A tryptophan at the very end of the chain marks this largely helical site on the target, a bacterial ribbon-helix-helix protein of the CopG domain family.

Target sequence: MATKTLSIRIGDTDYKFLSSLAKEENEDVSKKIRELVDLGRVMLAIEKYKKSEASLEKAAHIAGVSIAKMMDILKEYKIEANLEYEDYLKSLKTLRKVW

Starting 81-residue minibinder: MSREEIAAGERSLRMVLRMARKAGLSEREYQRLRRAAERLLRRARAGESPRSPANQEDFRGVMSLAEEIRRRLEEMMRRAQ

Co-folded model of the target and the binder:
Amino acid sequence: MATKTLSIRIGDTDYKFLSSLAKEENEDVSKKIRELVDLGRVMLAIEKYKKSEASLEKAAHIAGVSIAKMMDILKEYKIEANLEYEDYLKSLKTLRKVW
Amino acid sequence: MSREEIAAGERSLRMVLRMARKAGLSEREYQRLRRAAERLLRRARAGESPRSPANQEDFRGVMSLAEEIRRRLEEMMRRAQ
């Protein structure tokens, strides 16, 4: 896997938090940052999907996971595809009554 | 169509368009769906019969895409189990 080196400046409070968290979990700070980036990608994917700005496939790409894993993630966050599906079916019934 | 029927139809068409994005319809399919939906609403607001030939054609196109969306949503739900 190709990697890139990035140098960033962070506030003292954020650094102290990252350092204490890394120490607690017996990790270095860089590893903790990478884990937070992974989580941030997942949270972004969830938000985009929730707002109808990404398909399931696109959300999986944003999070860097398989489609199956993205489905599991959405289920864990109670983003209820089945509630949307029932509402969708009701919408189709309404369309057939109107047109 | 009554004002209530037009509003319900509009809400339902917006739901179909929202789910089209979540189901991953192509941009071409999405725009076809959106334009057909806009024509249906425009004619309804103008008082045209929902059963006019133009409306029947557009509605058939909308429902064809809506059934594809349904299949994709069902697959998505099945994989989430």

The binder's first and third helices initially lay along the target from Glu84 to Trp99. All structures and effects on binding were computed, and none was measured. Each step modified the parent sequence, the best binder up to that point.

## Step 1: Positions 16 and 21

V16M with R21S was predicted to be tolerated, without gain. Methionine met target Tyr88 just as valine had, while serine gave up arginine's faint contacts around target Ser52. The parent sequence was retained.

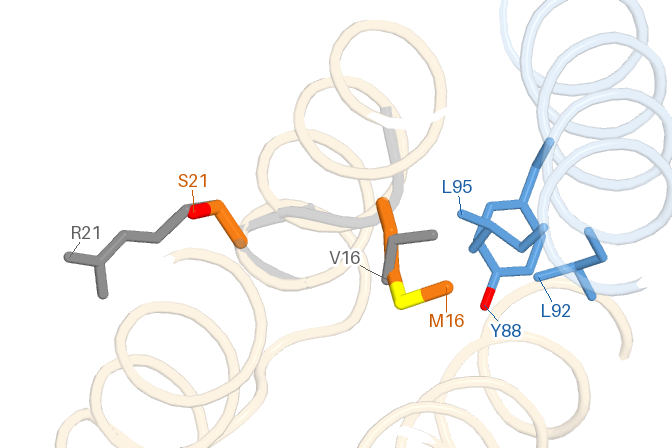
V16M and R21S near target Tyr88, Leu92 and Leu95, with old side chains (gray) overlaid on the new pose (orange) and target residues in blue. The close-ups each come from a single predicted structure, whose polar contacts are dashed; the text follows the consensus of the predictions, so the two can differ.

## Step 2: Positions 21 and 79

R21L with R79F left predicted binding unchanged and was not kept. Binder Arg79 had grazed target Ala68, whereas phenylalanine lay against target Tyr49, Lys50, Tyr77 and Lys78. Binder Leu21 made no lasting contact, and losses at binder Lys22 and Met76 may have offset the new packing.

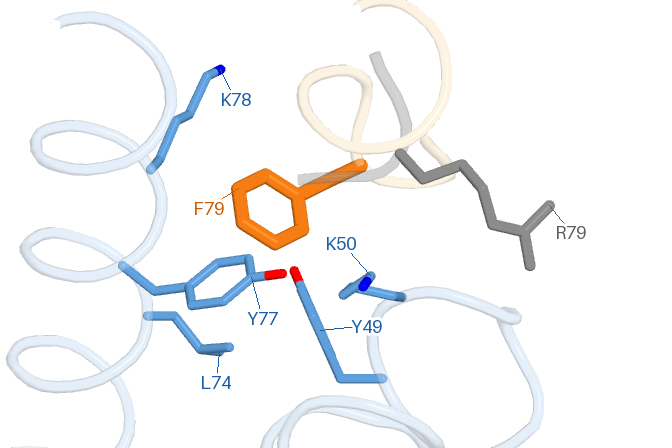
Overlay of R79F near target Tyr49, Lys50, Tyr77 and Lys78.

## Step 3: Positions 21 and 41

R21Q and L41V were predicted to be neutral and were set aside. Glutamine did not engage the target, and valine, like leucine, only brushed target Trp99. Binder Arg21 thus seemed dispensable in the starting design.

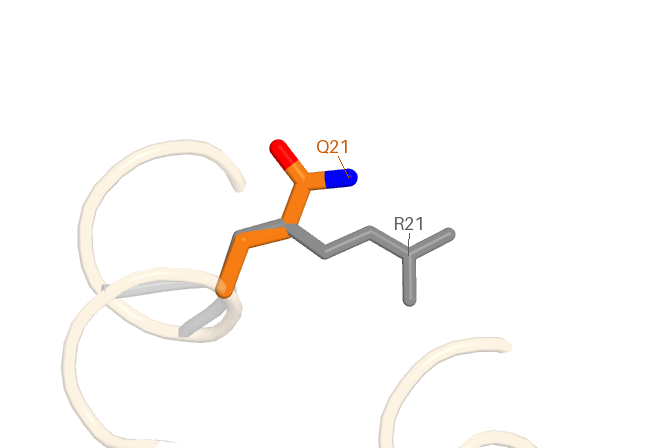
Overlay of R21Q, with no target residue close enough to draw.

## Step 4: Positions 55 and 79

N55L with R79V gave an equivalent predicted binder, so the parent sequence stood. Leucine sat more closely against target Trp99 than asparagine had, while valine merely skimmed target Lys50. Binder Met15 and Lys22 lost some packing, possibly cancelling any benefit.

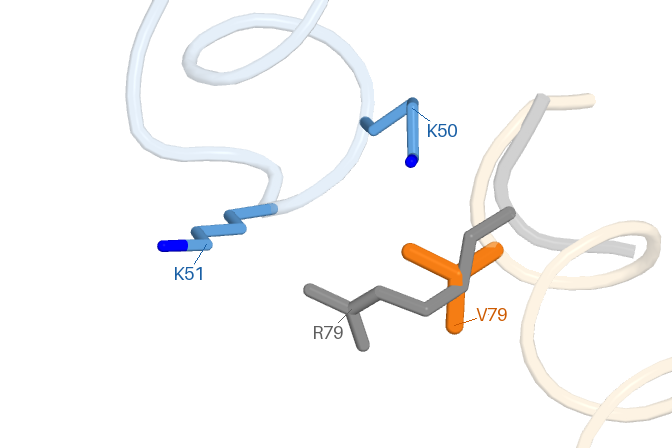
Overlay of R79V near target Lys50 and Lys51.

## Step 5: Positions 69 and 79

I69V and R79K were predicted to be tolerated but were not adopted. The smaller valine still reached target Tyr88, and lysine forfeited only a marginal contact with target Ala68.

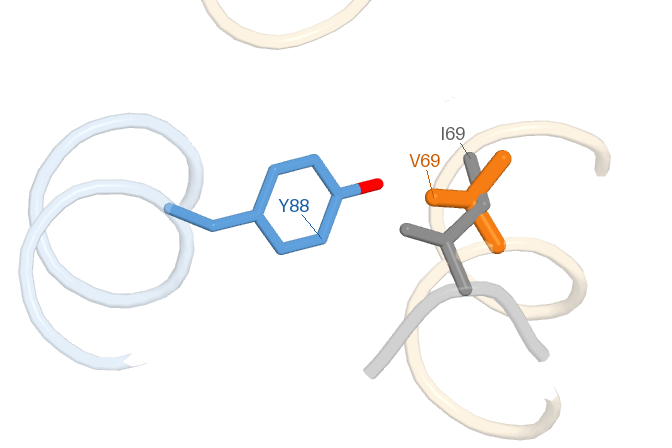
I69V beside target Tyr88.

## Step 6: Positions 59 and 66

F59Y with A66V was predicted to boost binding and became the parent sequence. Valine kept the backbone hydrogen bond from position 66 to target Tyr88 and added contact with target Leu92. Tyrosine retained phenylalanine's contact with target Trp99, but not those with Leu95 and Arg96. Better hydrophobic filling by valine was a plausible cause, although neither substitution was tested alone.

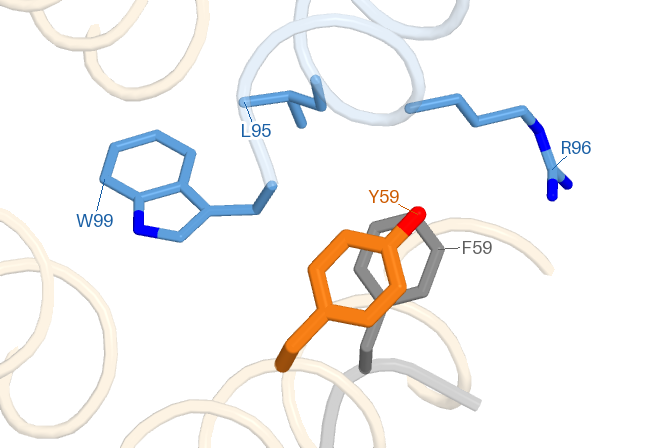
F59Y beside target Leu95, Arg96 and Trp99.

## Step 7: Positions 16 and 74

V16F with E74K gave a far poorer predicted binder and was rejected. Phenylalanine reached beyond target Tyr88 to Ser91, Leu92 and Leu95, but binder Met15 came away from Tyr88. Lysine reversed the charge at position 74 and lost the hydrogen bond to target Tyr85. Either crowding or the altered polar contact could have been responsible.

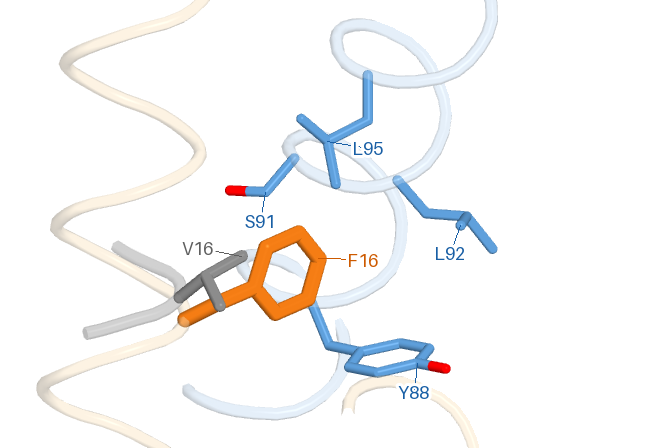
V16F among target Tyr88, Ser91, Leu92 and Leu95.

## Step 8: Positions 5 and 59

E5G and Y59W were predicted to be neutral and were not kept. Position 5 remained at the fringe of target Val98. Tryptophan added contacts with target Leu95 and Arg96 as binder Met63 lost them, suggesting that packing had simply been redistributed.

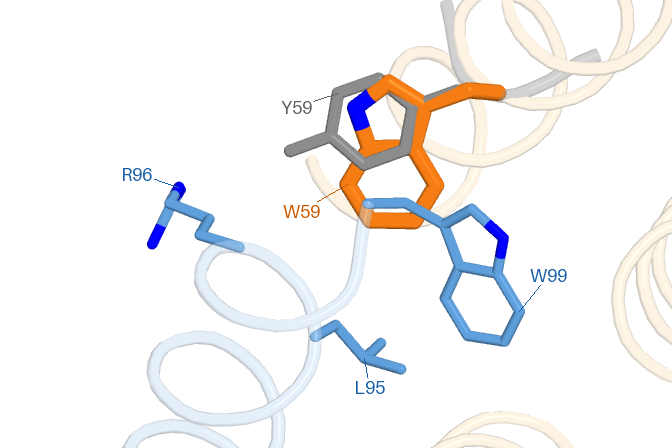
Y59W beside target Leu95, Arg96 and Trp99.

## Step 9: Positions 70 and 79

R70V with R79L was predicted to be severely damaging and was discarded. In the parent sequence, binder Arg70 rested on target Leu89, and binder Arg79 now formed a salt bridge with target Glu57. Losing these long, charged side chains may have mattered, but the variant could not be placed reliably on the target.

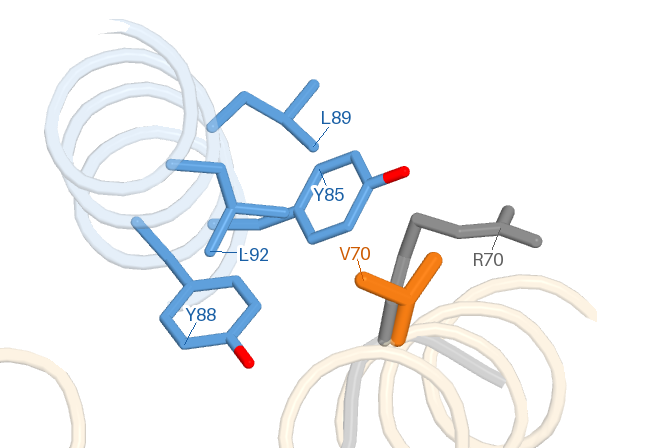
R70V laid onto the earlier pose, near target Tyr85, Tyr88, Leu89 and Leu92.

## Step 10: Positions 8 and 22

A8L with K22R was predicted to diminish binding and was dropped. Leucine, like alanine, hardly reached target Thr94. Arginine kept lysine's salt bridge to target Glu84 and added hydrogen bonds to target Ser52 and the backbone of Tyr49 and Lys50. These gains did not explain the decline, though the salt bridge lost at binder Arg79 might have contributed.

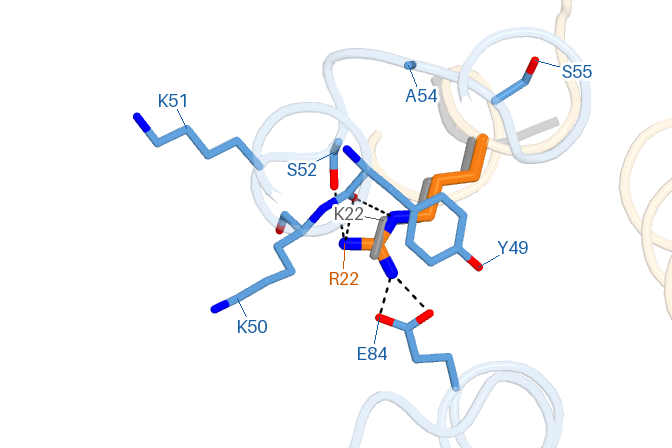
K22R near target Tyr49, Lys50, Ser52 and Glu84.

## Step 11: Positions 22 and 74

K22N with E74F produced a much poorer predicted binder and was rejected. The short, neutral asparagine lost the salt bridge to target Glu84 and the backbone hydrogen bond with target Leu56. Phenylalanine still touched target Tyr85 but lacked glutamate's hydrogen bond. Polar losses at either position could have caused the drop.

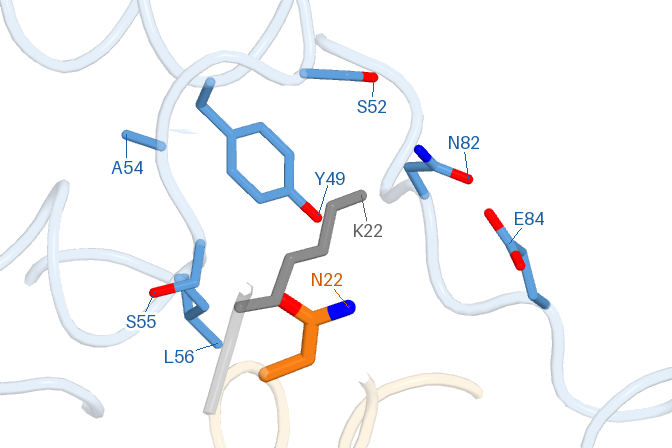
K22N near target Ser55, Leu56 and Glu84.

## Step 12: Positions 12 and 50

S12V and P50Y were together predicted to be advantageous, and both entered the parent sequence. Valine met target Ser91, Thr94 and Leu95, as serine had, perhaps suiting this partly nonpolar patch better. Tyrosine lost proline's contact with target Trp99 and found no stable replacement. Their separate contributions remained unresolved.

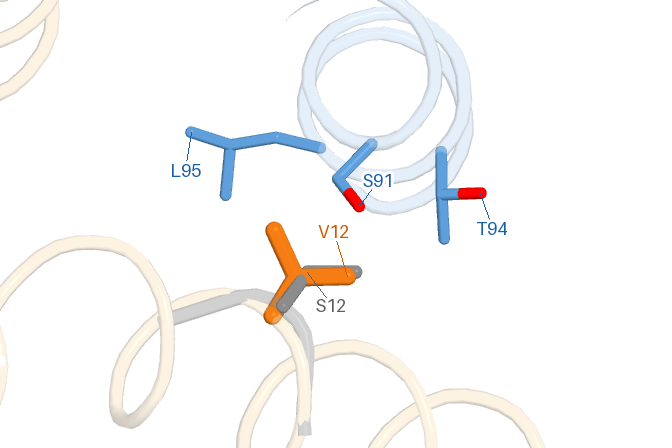
S12V beside target Ser91, Thr94 and Leu95.

## Step 13: Positions 13 and 40

L13I with L40F was predicted to be tolerated, leaving the parent sequence in place. Both positions stayed against target Trp99. Isoleucine lost target Leu95 while phenylalanine gained target Val98, apparently an even hydrophobic exchange.

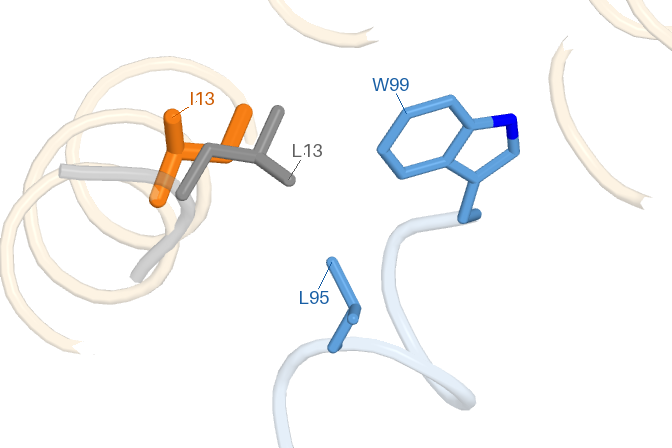
L13I beside target Leu95 and Trp99.

## Step 14: Positions 23 and 24

A23Q with G24N was predicted to diminish binding sharply and was not retained. Glutamine preserved a slight contact with target Ser55, asparagine lost one, and binder Met19 left target Glu84. Such small contact changes did not account for so large a decline.

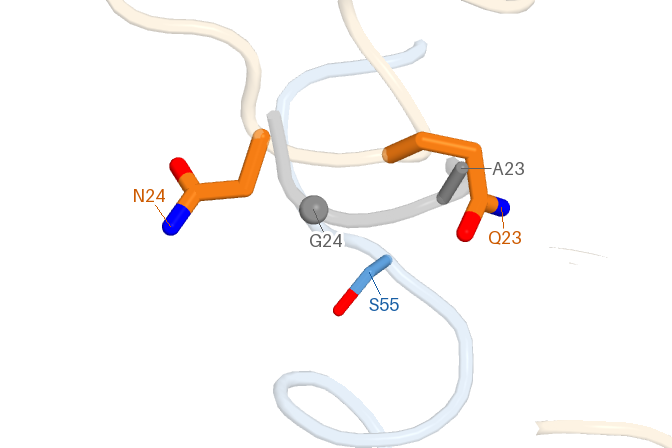
A23Q and G24N near target Ser55.

## Step 15: Positions 21 and 40

R21N with L40R was predicted to be highly damaging and was discarded. Binder Arg21 had come to lie against target Ser52, and binder Leu40 against target Trp99. No dependable pose emerged for the variant. Since position 21 had accepted earlier substitutions, the charge introduced into the nonpolar cluster around Trp99 seemed the likelier cause, though it was not isolated.

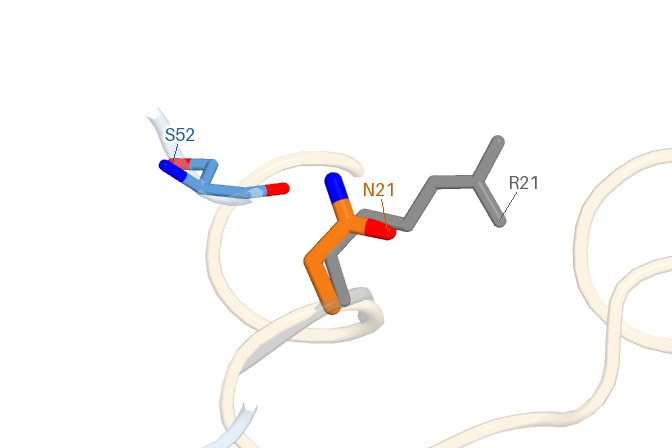
R21N laid onto the earlier pose, near target Ser52.

## Step 16: Positions 22 and 40

K22P with L40V gave a far poorer predicted binder and was rejected. Its placement on the target was uncertain. Proline could not reproduce lysine's salt bridge to target Glu84 and may have distorted the first helix, while the shorter valine may have weakened packing on target Trp99.

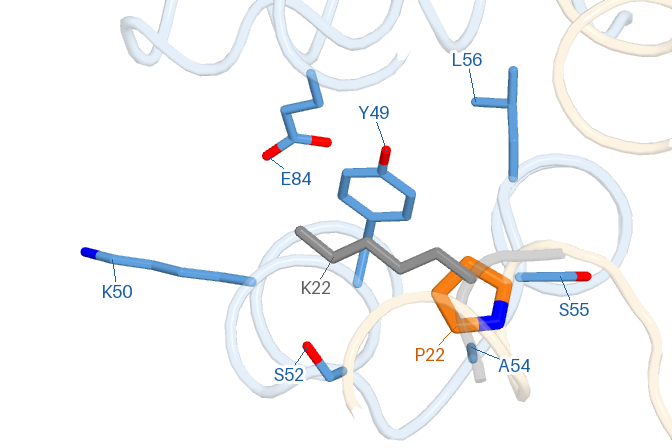
K22P laid onto the earlier pose, near target Tyr49, Ser52, Leu56 and Glu84.

## Step 17: Positions 24 and 76

G24D with M76L yielded a better predicted binder, which became the parent sequence. Where glycine had only grazed target Ser55, aspartate hydrogen-bonded to it and formed a salt bridge with target Lys58. Leucine touched target Leu56 more loosely than methionine had. The new polar contacts plausibly outweighed repulsion from nearby target Glu57, although the substitutions were only assessed together.

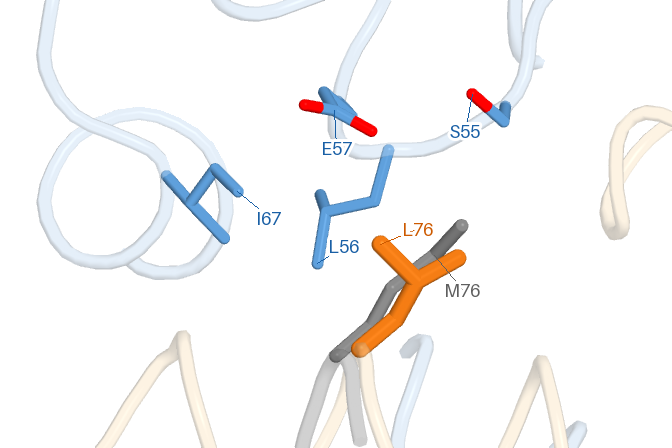
M76L near target Ser55, Leu56, Glu57 and Ile67.

## Step 18: Positions 67 and 74

E67L and E74Q were predicted to be neutral and were not adopted. Leucine just reached target Arg96 from a previously unengaged position. Glutamine preserved the packing on target Tyr85, suggesting that position 74 did not need a negative charge in this background.

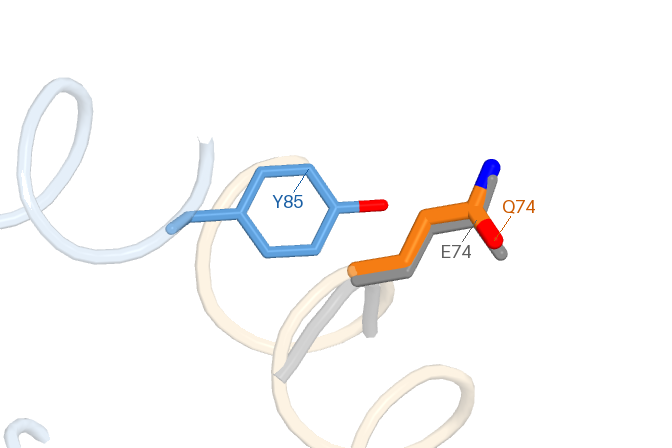
E74Q beside target Tyr85.

## The resulting design

The best design came from step 17 and carried S12V, G24D, P50Y, F59Y, A66V and M76L. It was a far better predicted binder than the starting design, with a confidently modelled interface.

Final sequence: MSREEIAAGERVLRMVLRMARKADLSEREYQRLRRAAERLLRRARAGESYRSPANQEDYRGVMSLVEEIRRRLEELMRRAQ

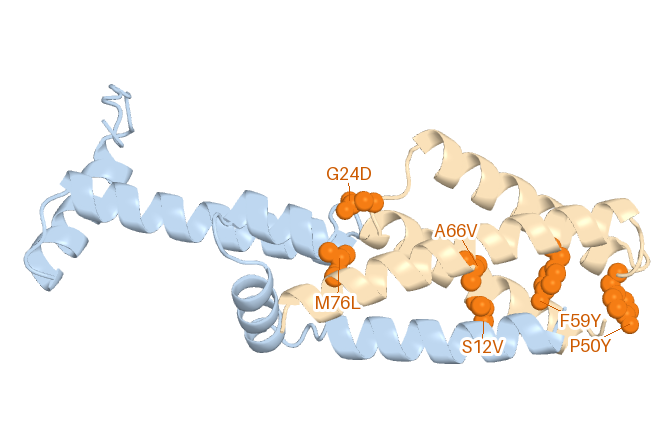
The final complex, with the target pale blue, the binder pale orange and side chains that differ from the start as orange spheres.

## What the predictions favored

The predictions favored a hydrophobic binder face along the target's last helix. Binder Met15, Val16, Met19, Ile69 and Leu73 surrounded target Tyr88, and binder Val12, Met63 and Val66 covered target Leu92 and Leu95. Target Trp99 was held by binder Met1, Leu13, Leu40, Leu41 and an aromatic residue at position 59. Toward the other end of the site, the favored design offered complementary charges: binder Lys22, Asp24 and Arg79 paired with target Glu84, Lys58 and Glu57, respectively.

Because substitutions came in pairs, the warnings were tentative. The predictions disfavored replacing binder Lys22, removing binder Arg70 and Arg79 together, and combining A23Q with G24N. They also argued against phenylalanine at position 16, a charged or smaller residue at 40, and lysine or phenylalanine at 74. Extra contacts alone were not enough, and the best predicted binding came with modest nonpolar enlargements and well-matched charges.